The surface covered by the binder was a mostly helical face of a viral A-type inclusion protein from Hymenobacteraceae. Methionines and aromatic rings clustered at one end, beside a loop with accessible backbone. A glycine left a low spot near the middle, and a tyrosine stood next to positively charged side chains at the other end.

Target sequence: MKNPLLPLLSLVLLGAACAPSPEKKVELLQQEVMALHDSAMANMGTLYSNRKQLTYLRDSVQVQDTLARQSLTTGITHLVKADEEMMQWMRAYRAPEGKPAPEALQYLQQEKEKIAQVQESITQSLRAADSLNTLYSNTPK

Starting sequence of the 66-residue minibinder: SKMYQEMLKNPEFVKELEKVLEIKDEDEQFKEMAKLLKKNGKEDEASTPNDAYIALFQLAFYYQQQ

The predicted pose of the binder on its target:
């Protein structure tokens, strides 16, 4: 067994699962929201680089096909929209300090769903960009 | 994220970050962010444009929170 710390971590998690107070539930849910945010943020550099690469391919004299330009524009639009959605979430989000626990939990659950949706938008835009890069990056124009 | 929150405790860094956040041209903004990161000993976070982009938006996010 190459990872002897894993059983200890599991035991600690089980011990920490005693019926948590409402304030502890708020803390744990806020940690989940921040973990989703940080996970989504790890992809934002790739959104940036793909937006620039697809723009280069679209605006190159080498791409003369109107349908290719339209497909590249659609991919760029998806990347921009995913970026804007993350920006909108970050601008609007505030830790619910000073809120009663029931209000804080309701807010944090809504924000968890929103940031999960942002991650899905990012993932979908990157998959589309990968397909477009594969199709157009190696074709002499 | 804990690293970015610690950086925001330095008022001179925050003053420079605020100038970077006001830059309208995205490529210039990332270039200036990379310079700011290197000036503050964060060469790894400035090593690629993608890493600088992540740092910029994480710093902007935590700056907005306090």
């Amino acid at each position: 067994m190459k990872n002897p710390l894993l059983p200890l971590l599991s035991l600690v998690l089980l011990g920490a699962a005693c019926a948590p107070s409402p304030e502890k539930k708020v803390e744990l849910l806020q940690q989940e929201v921040m973990a989703l945010h940080d996970s989504a943020m790890a992809n934002m550099g790739t959104l940036y680089s793909n937006r620039k690469q697809l723009t280069y391919l679209r605006d190159s004299v080498q791409v003369q096909d109107t349908l290719a330009r339209q497909s590249l524009t659609t991919g760029i639009t998806h990347l921009v929209k995913a970026d804007e959605e993350m920006m909108q979430w970050m601008r609007a989000y505030r830790a619910p300090e000073g809120k009663p626990a029931p209000e804080a939990l309701q807010y944090l659950q809504q924000e968890k769903e929103k940031i999960a949706q942002v991650q899905e938008s990012i993932t979908q835009s990157l998959r589309a960009a990968d397909s477009l890069n594969t199709l157009y990056s190696n074709t002499p124009k | 994220s804990k690293m970015y929150q610690e950086m925001l405790k330095n008022p001179e860094f925050v003053k420079e970050l605020e100038k970077v956040l006001e830059i309208k041209d995205e490529d210039e903004q990332f270039k200036e962010m990379a310079k700011l990161l290197k000036k503050n000993g964060k060469e790894d976070e400035a090593s690629t444009p993608n890493d600088a982009y992540i740092a910029l938006f994480q710093l902007a996010f935590y700056y907005q929170q306090q």

All structures described here were modeled, and every effect on binding is a computed estimate that has not been tested by experiment.

Binder helix 5 supplied most of the starting interface. Its N50, Y53 and I54 lay around target G45, its F57 and Q58 met target M41, and its F61 sat in the methionine and aromatic cluster. Binder Q64 and Q65 hydrogen-bonded to the target backbone in and just before the loop. From helix 3, binder E26, D27 and F30 covered target Y48, R51 and K52. Each mutant was built on the best design up to that point, called the reference, and compared with it.

The first mutant combined N50→A and F57→K in helix 5, and the pair was predicted to be helpful. Alanine stayed against target G45 but gave up the asparagine's hydrogen bond to its backbone. The phenylalanine had touched target M41, M87 and M90, of which lysine kept only M87. Elsewhere, binder P49 met target Y48, and binder Y62 and Q65 gained hydrogen bonds to target D38 and the A95 backbone, respectively, while binder E26 and I54 lost packing against target Y48 and A42. Neither change could be credited alone, and both were carried forward in the new reference.

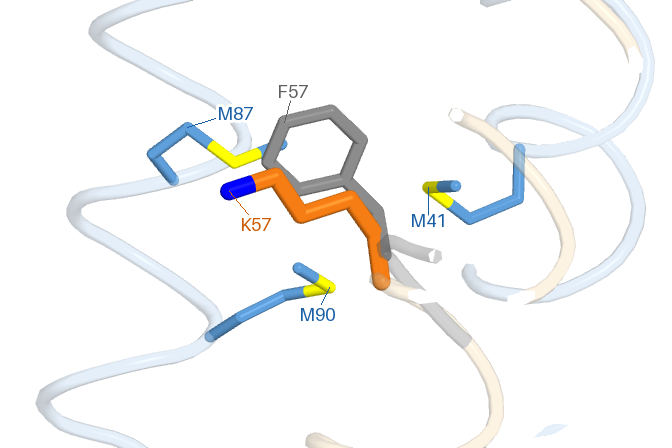
F57→K beside target M41, M87 and M90, with the old side chain in gray, the new one in orange and target residues in blue. These views use one predicted model apiece and draw its polar contacts as dashes; the text follows the consensus of the predictions, so the two can differ.

A50→M was predicted to be very harmful. The alanine's methyl group had rested on target G45, whereas with methionine the binder could not be placed reliably on the target. Glycine has no side chain and lets a neighboring helix approach closely, so there was probably too little room for a residue this long.

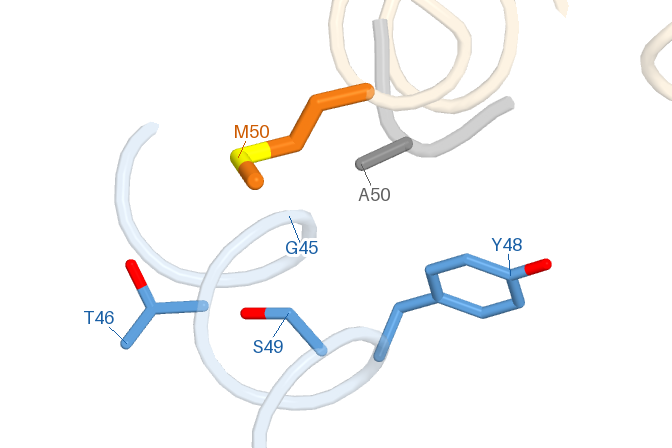
A50→M with target G45, T46, Y48 and S49.

One helical turn along, I54→M came out as harmful in the prediction. Isoleucine had lain against target G45, and methionine lay against target M41 and A42 instead. Both side chains are hydrophobic, which suggested that the cost came from shape or placement, perhaps from leaving the glycine less well covered.

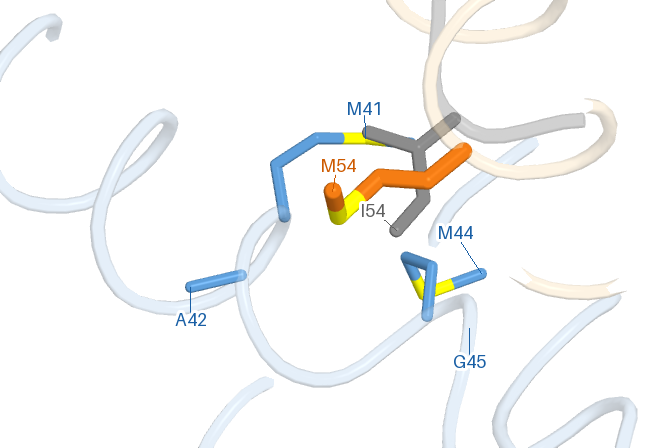
I54→M near target M41, A42, M44 and G45.

For F61→Y, the predicted effect was severely harmful. The phenylalanine had nestled among target M34, H37, W89, M90 and Y93, where sulfur atoms and other rings offer good partners for an aromatic side chain. Tyrosine adds only a hydroxyl, yet it gave no trustworthy model of the complex. The site may have lacked either the space or a hydrogen-bond partner for that group.

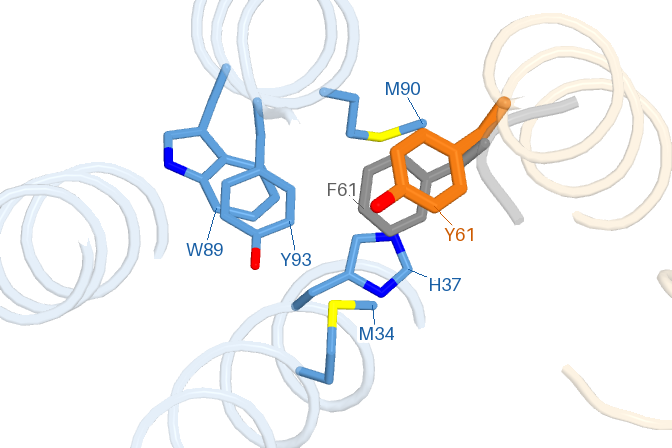
F61→Y among target M34, H37, W89, M90 and Y93.

F61→R was predicted to be very harmful as well. The ring's packing in the target cluster gave way to an uncertain binding arrangement. Arginine has a flat end that can stack on rings, but its charge is costly to remove from water, a likely drawback in such nonpolar surroundings.

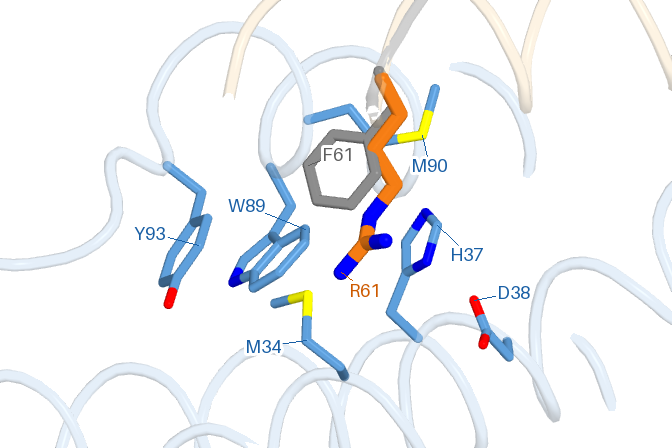
F61→R, laid onto the reference pose, with target M34, H37, D38, W89, M90 and Y93.

The next mutant paired F61→M with Q65→T, a combination predicted to be strongly harmful. In the reference, binder F61 had filled the cluster while Q65 hydrogen-bonded to the backbone of target Y93 and A95. The mutant's position was too uncertain for new contacts to be read. Methionine lacks a flat ring and threonine has less reach than glutamine, so either change could have contributed.

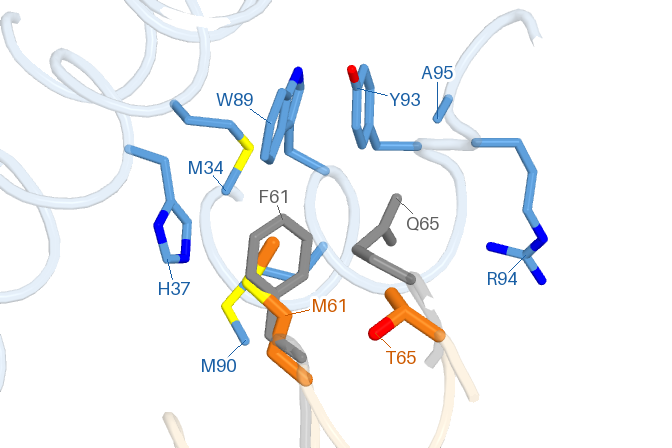
F61→M and Q65→T with target M34, H37, W89, M90 and loop residues Y93 to A95.

Q65→W was computed to be harmful. Tryptophan spread over target Y93, R94 and A95 without the glutamine's backbone hydrogen bonds, and neighboring binder Q64 lost its packing against target R94. A loop often leaves peptide groups free to pair with an amide, and covering this one with a large ring apparently did not make up for that pairing.

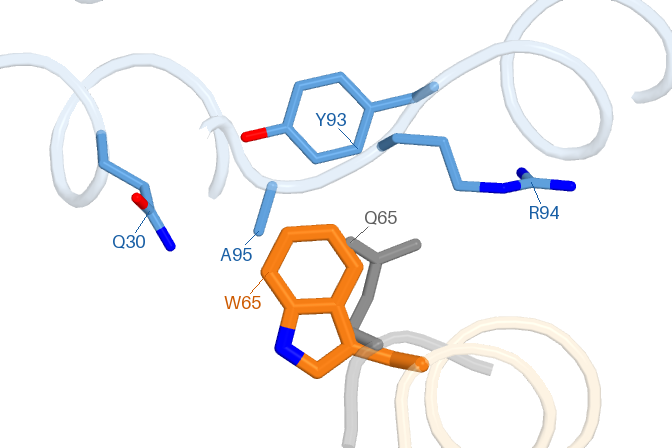
Q65→W beside target Q30, Y93, R94 and A95.

With I54→W, the prediction was again harmful. The indole reached target M41, A42 and M44 but gave up the isoleucine's contact with target G45. As with methionine at this position, added hydrophobic contact nearby seemed a poor exchange for a close fit at the glycine.

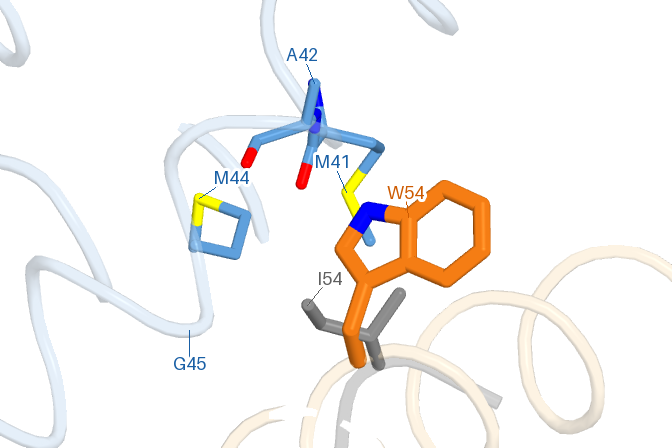
I54→W with target M41, A42, M44 and G45.

At the binder's N terminus, S1→M was predicted to be harmless, with no clear benefit. Serine and methionine alike only grazed target D38, although binder Y62 picked up a contact with target M34. A loop residue at the rim plausibly had little influence, and the reference kept its serine.

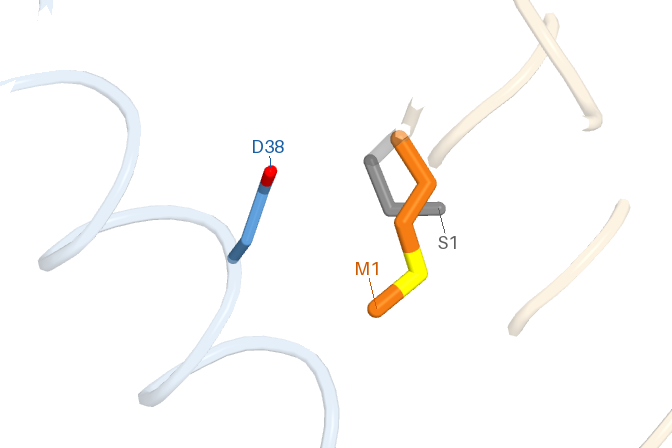
S1→M next to target D38.

K57→M and F61→N, made together, were predicted to be highly harmful. Binder K57 had rested on target M87 and F61 in the adjoining cluster, but no dependable arrangement emerged for their replacements. Putting a small polar amide in place of the ring was the likelier cause, given the other results at position 61, though the effect of K57→M was not isolated.

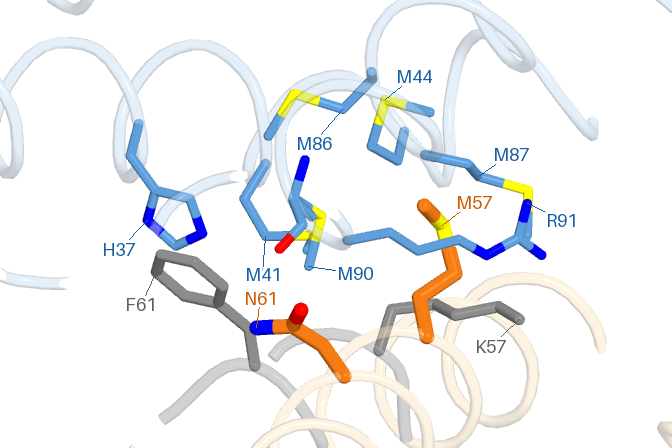
K57→M and F61→N with target H37, M41, M44, M86, M87, M90 and R91.

The change I54→Q was essentially neutral in the prediction. Like methionine, glutamine reached target M41 and A42, but it also replaced the isoleucine's packing on target G45 with a hydrogen bond to that residue's backbone. Staying in touch with the glycine may have been what separated it from methionine and tryptophan. Isoleucine remained in the reference.

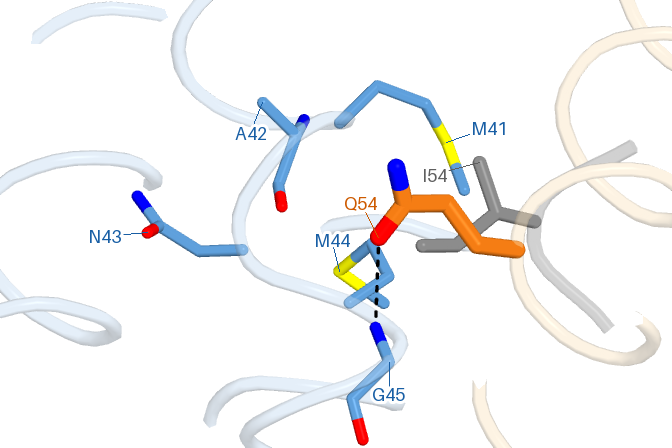
I54→Q along target residues M41 to G45.

F61→I was predicted to be very harmful. Where phenylalanine had fitted between the target's methionines and rings, isoleucine left the binder without a well-defined placement. It is strongly hydrophobic, but it is shorter and branches near the backbone, so nonpolar character alone appeared insufficient here.

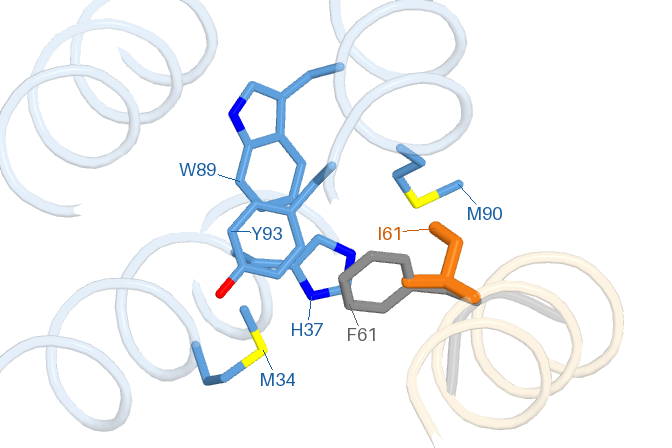
F61→I, superimposed on the reference pose, with target M34, H37, W89, M90 and Y93.

The prediction for F61→L was likewise severely harmful. Leucine suits a helix well and branches at the same carbon as phenylalanine, yet it yielded no credible complex to compare with the ring's packing. Taken with the other substitutions, this implied that the target cluster called for the size and flatness of a plain phenyl ring.

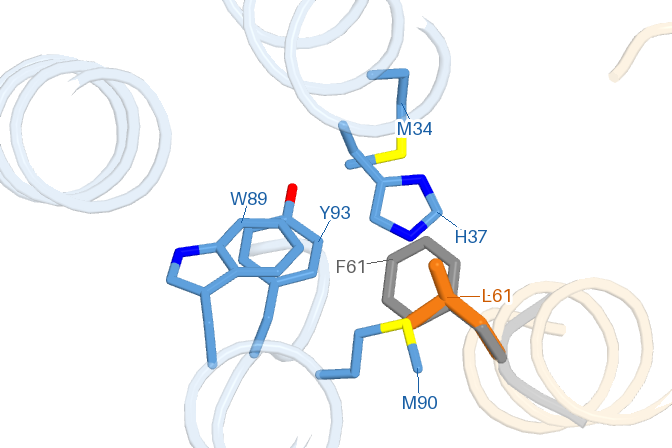
F61→L, placed on the reference pose, with target M34, H37, W89, M90 and Y93.

Q65→D was expected from the model to be harmful. Glutamine had leaned on target Y93 and bonded to the loop backbone, while aspartate only brushed target R94 and A95. The shorter carboxylate cannot donate a hydrogen bond. Since tryptophan had also lost the backbone bonds, their absence offered a common explanation for both results.

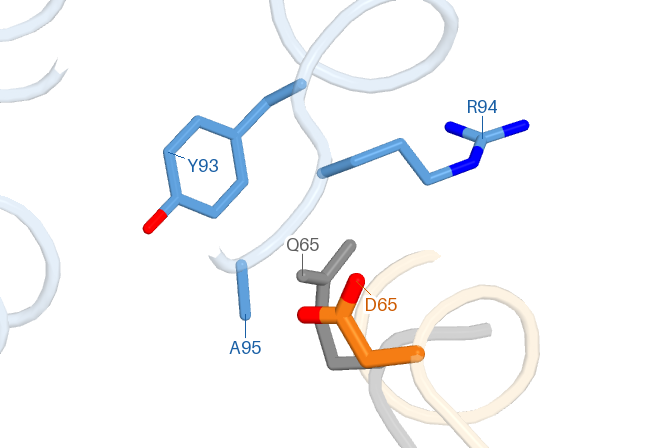
Q65→D beside target Y93, R94 and A95.

Y53→I was predicted to be very helpful. Tyrosine had lain on target M44 and hydrogen-bonded to target D83, whereas isoleucine settled against target G45 and Y48. Binder K57 now packed against M44 and formed a salt bridge with D83, taking over the tyrosine's former partners. Binder I54 shifted from target G45 to A42, and binder P49 left target Y48. Removing the bulky ring probably let the lysine use both its hydrocarbon stem and its charged tip, an example of how a change can act through a neighbor. This mutant became the reference.

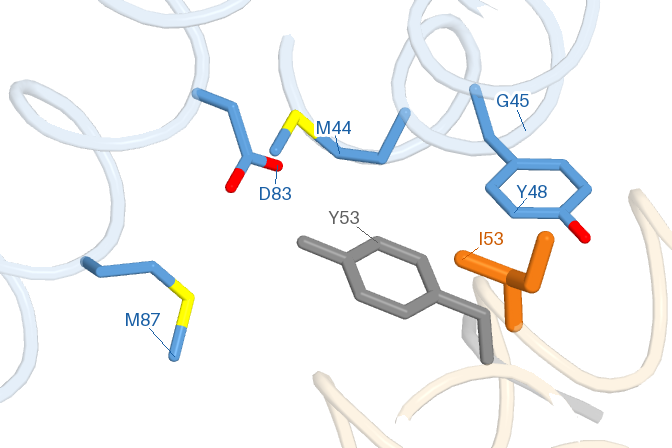
Y53→I with target M44, G45, Y48, D83 and M87.

D27→S in helix 3 was then combined with I53→M, and the predicted result was very harmful. Aspartate had made a hydrogen bond to target Y48 and a salt bridge with target K52, but serine held no lasting contact. Methionine kept target Y48 and traded G45 for M44. Binder E26, F30 and A50 also lost contacts with target R51, Y48 and G45, respectively, although binder Q64 gained a bond to the target Y93 backbone. Helix 3 seemed to have loosened, but the blame could not be divided between the changes.

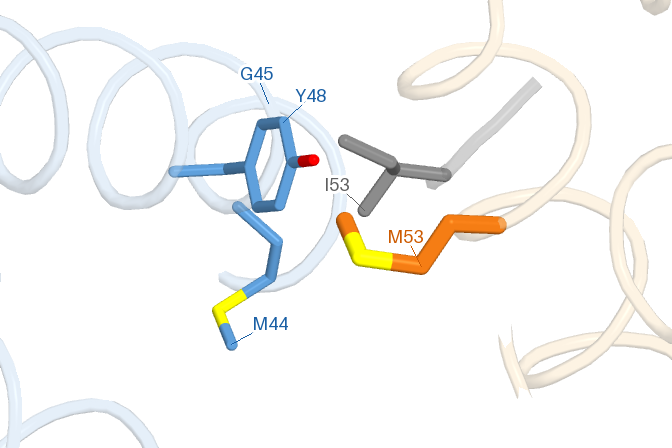
I53→M near target M44, G45 and Y48.

Reversing a charge with E26→R was predicted to be strongly harmful. Glutamate had rested against target Y48 and paired with target R51, while arginine found no stable partner. Binder D27 lost its hydrogen bond to target Y48 and binder I54 its contact with target A42, with binder Q64 again gaining a bond to the target Y93 backbone. Repulsion from target R51 and K52, added to the lost salt bridge, was the likely cause.

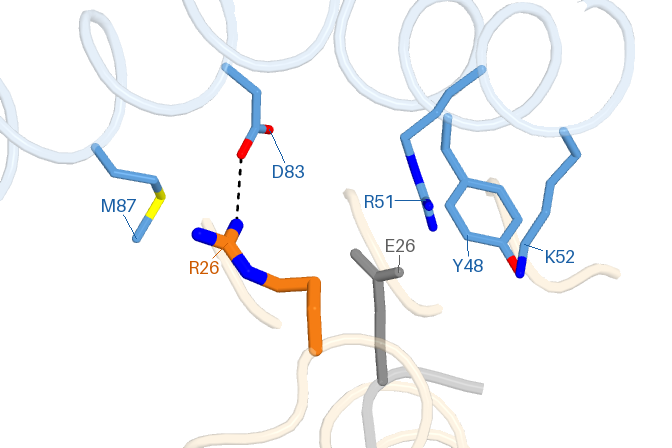
E26→R with target Y48, R51, K52, D83 and M87.

In the same helix, F30→L was predicted to be helpful. Leucine touched target Y48 just as phenylalanine had, so the differences lay among its neighbors. Binder E26 added a salt bridge with target K52, binder P49 returned to target Y48, and binder I54 moved from target A42 to M44, while binder D27 lost its hydrogen bond to Y48. The smaller side chain may have allowed a closer fit around the tyrosine, and the change was kept.

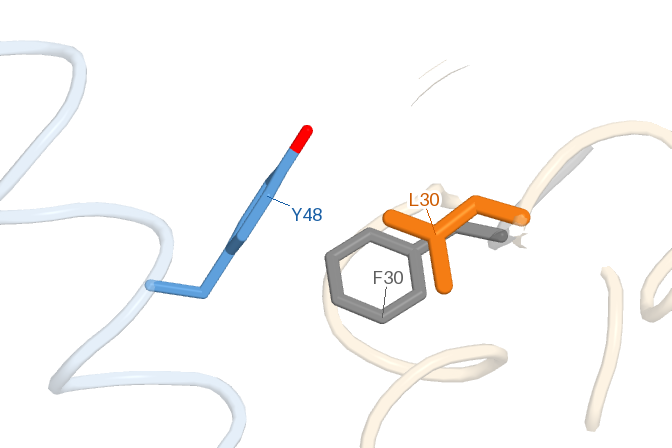
F30→L beside target Y48.

The best design overall therefore carried F30→L, N50→A, Y53→I and F57→K. It was predicted to be a far better binder than the starting design, and its interface was modeled with confidence.

Final sequence: SKMYQEMLKNPEFVKELEKVLEIKDEDEQLKEMAKLLKKNGKEDEASTPADAIIALKQLAFYYQQQ

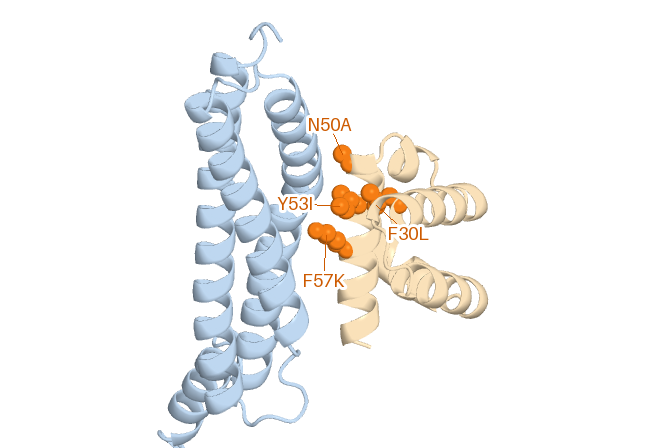
The whole final complex, with the target in pale blue, the binder in pale orange and side chains that differ from the start as orange spheres.

Against this target, the predictions most consistently favored phenylalanine at binder position 61, seated among target M34, H37, W89, M90 and Y93. Every mutant that replaced it fared far worse, even with tyrosine or leucine. At the adjoining target loop, they favored glutamine at binder position 65, able to hydrogen-bond to the backbone, over a bulky ring or a short acid. Binder Q58, Y62 and Q64 added hydrogen bonds nearby, but were never varied.

Around target G45, the favored binder residues were compact, with alanine at 50 and isoleucine at 53 and 54, although glutamine was tolerated at 54. Lysine at 57 complemented them by lying across the target's methionines and reaching its D83. The choices to avoid were methionine at 50, methionine or tryptophan at 54, and tyrosine at 53 alongside that lysine.

At the other end, the predictions favored leucine at binder position 30 against target Y48, and acidic residues at 26 and 27 facing target R51 and K52. A positive charge at 26 was strongly disfavored, while the case for aspartate at 27 rested on its modeled salt bridge and a mutant with a second change.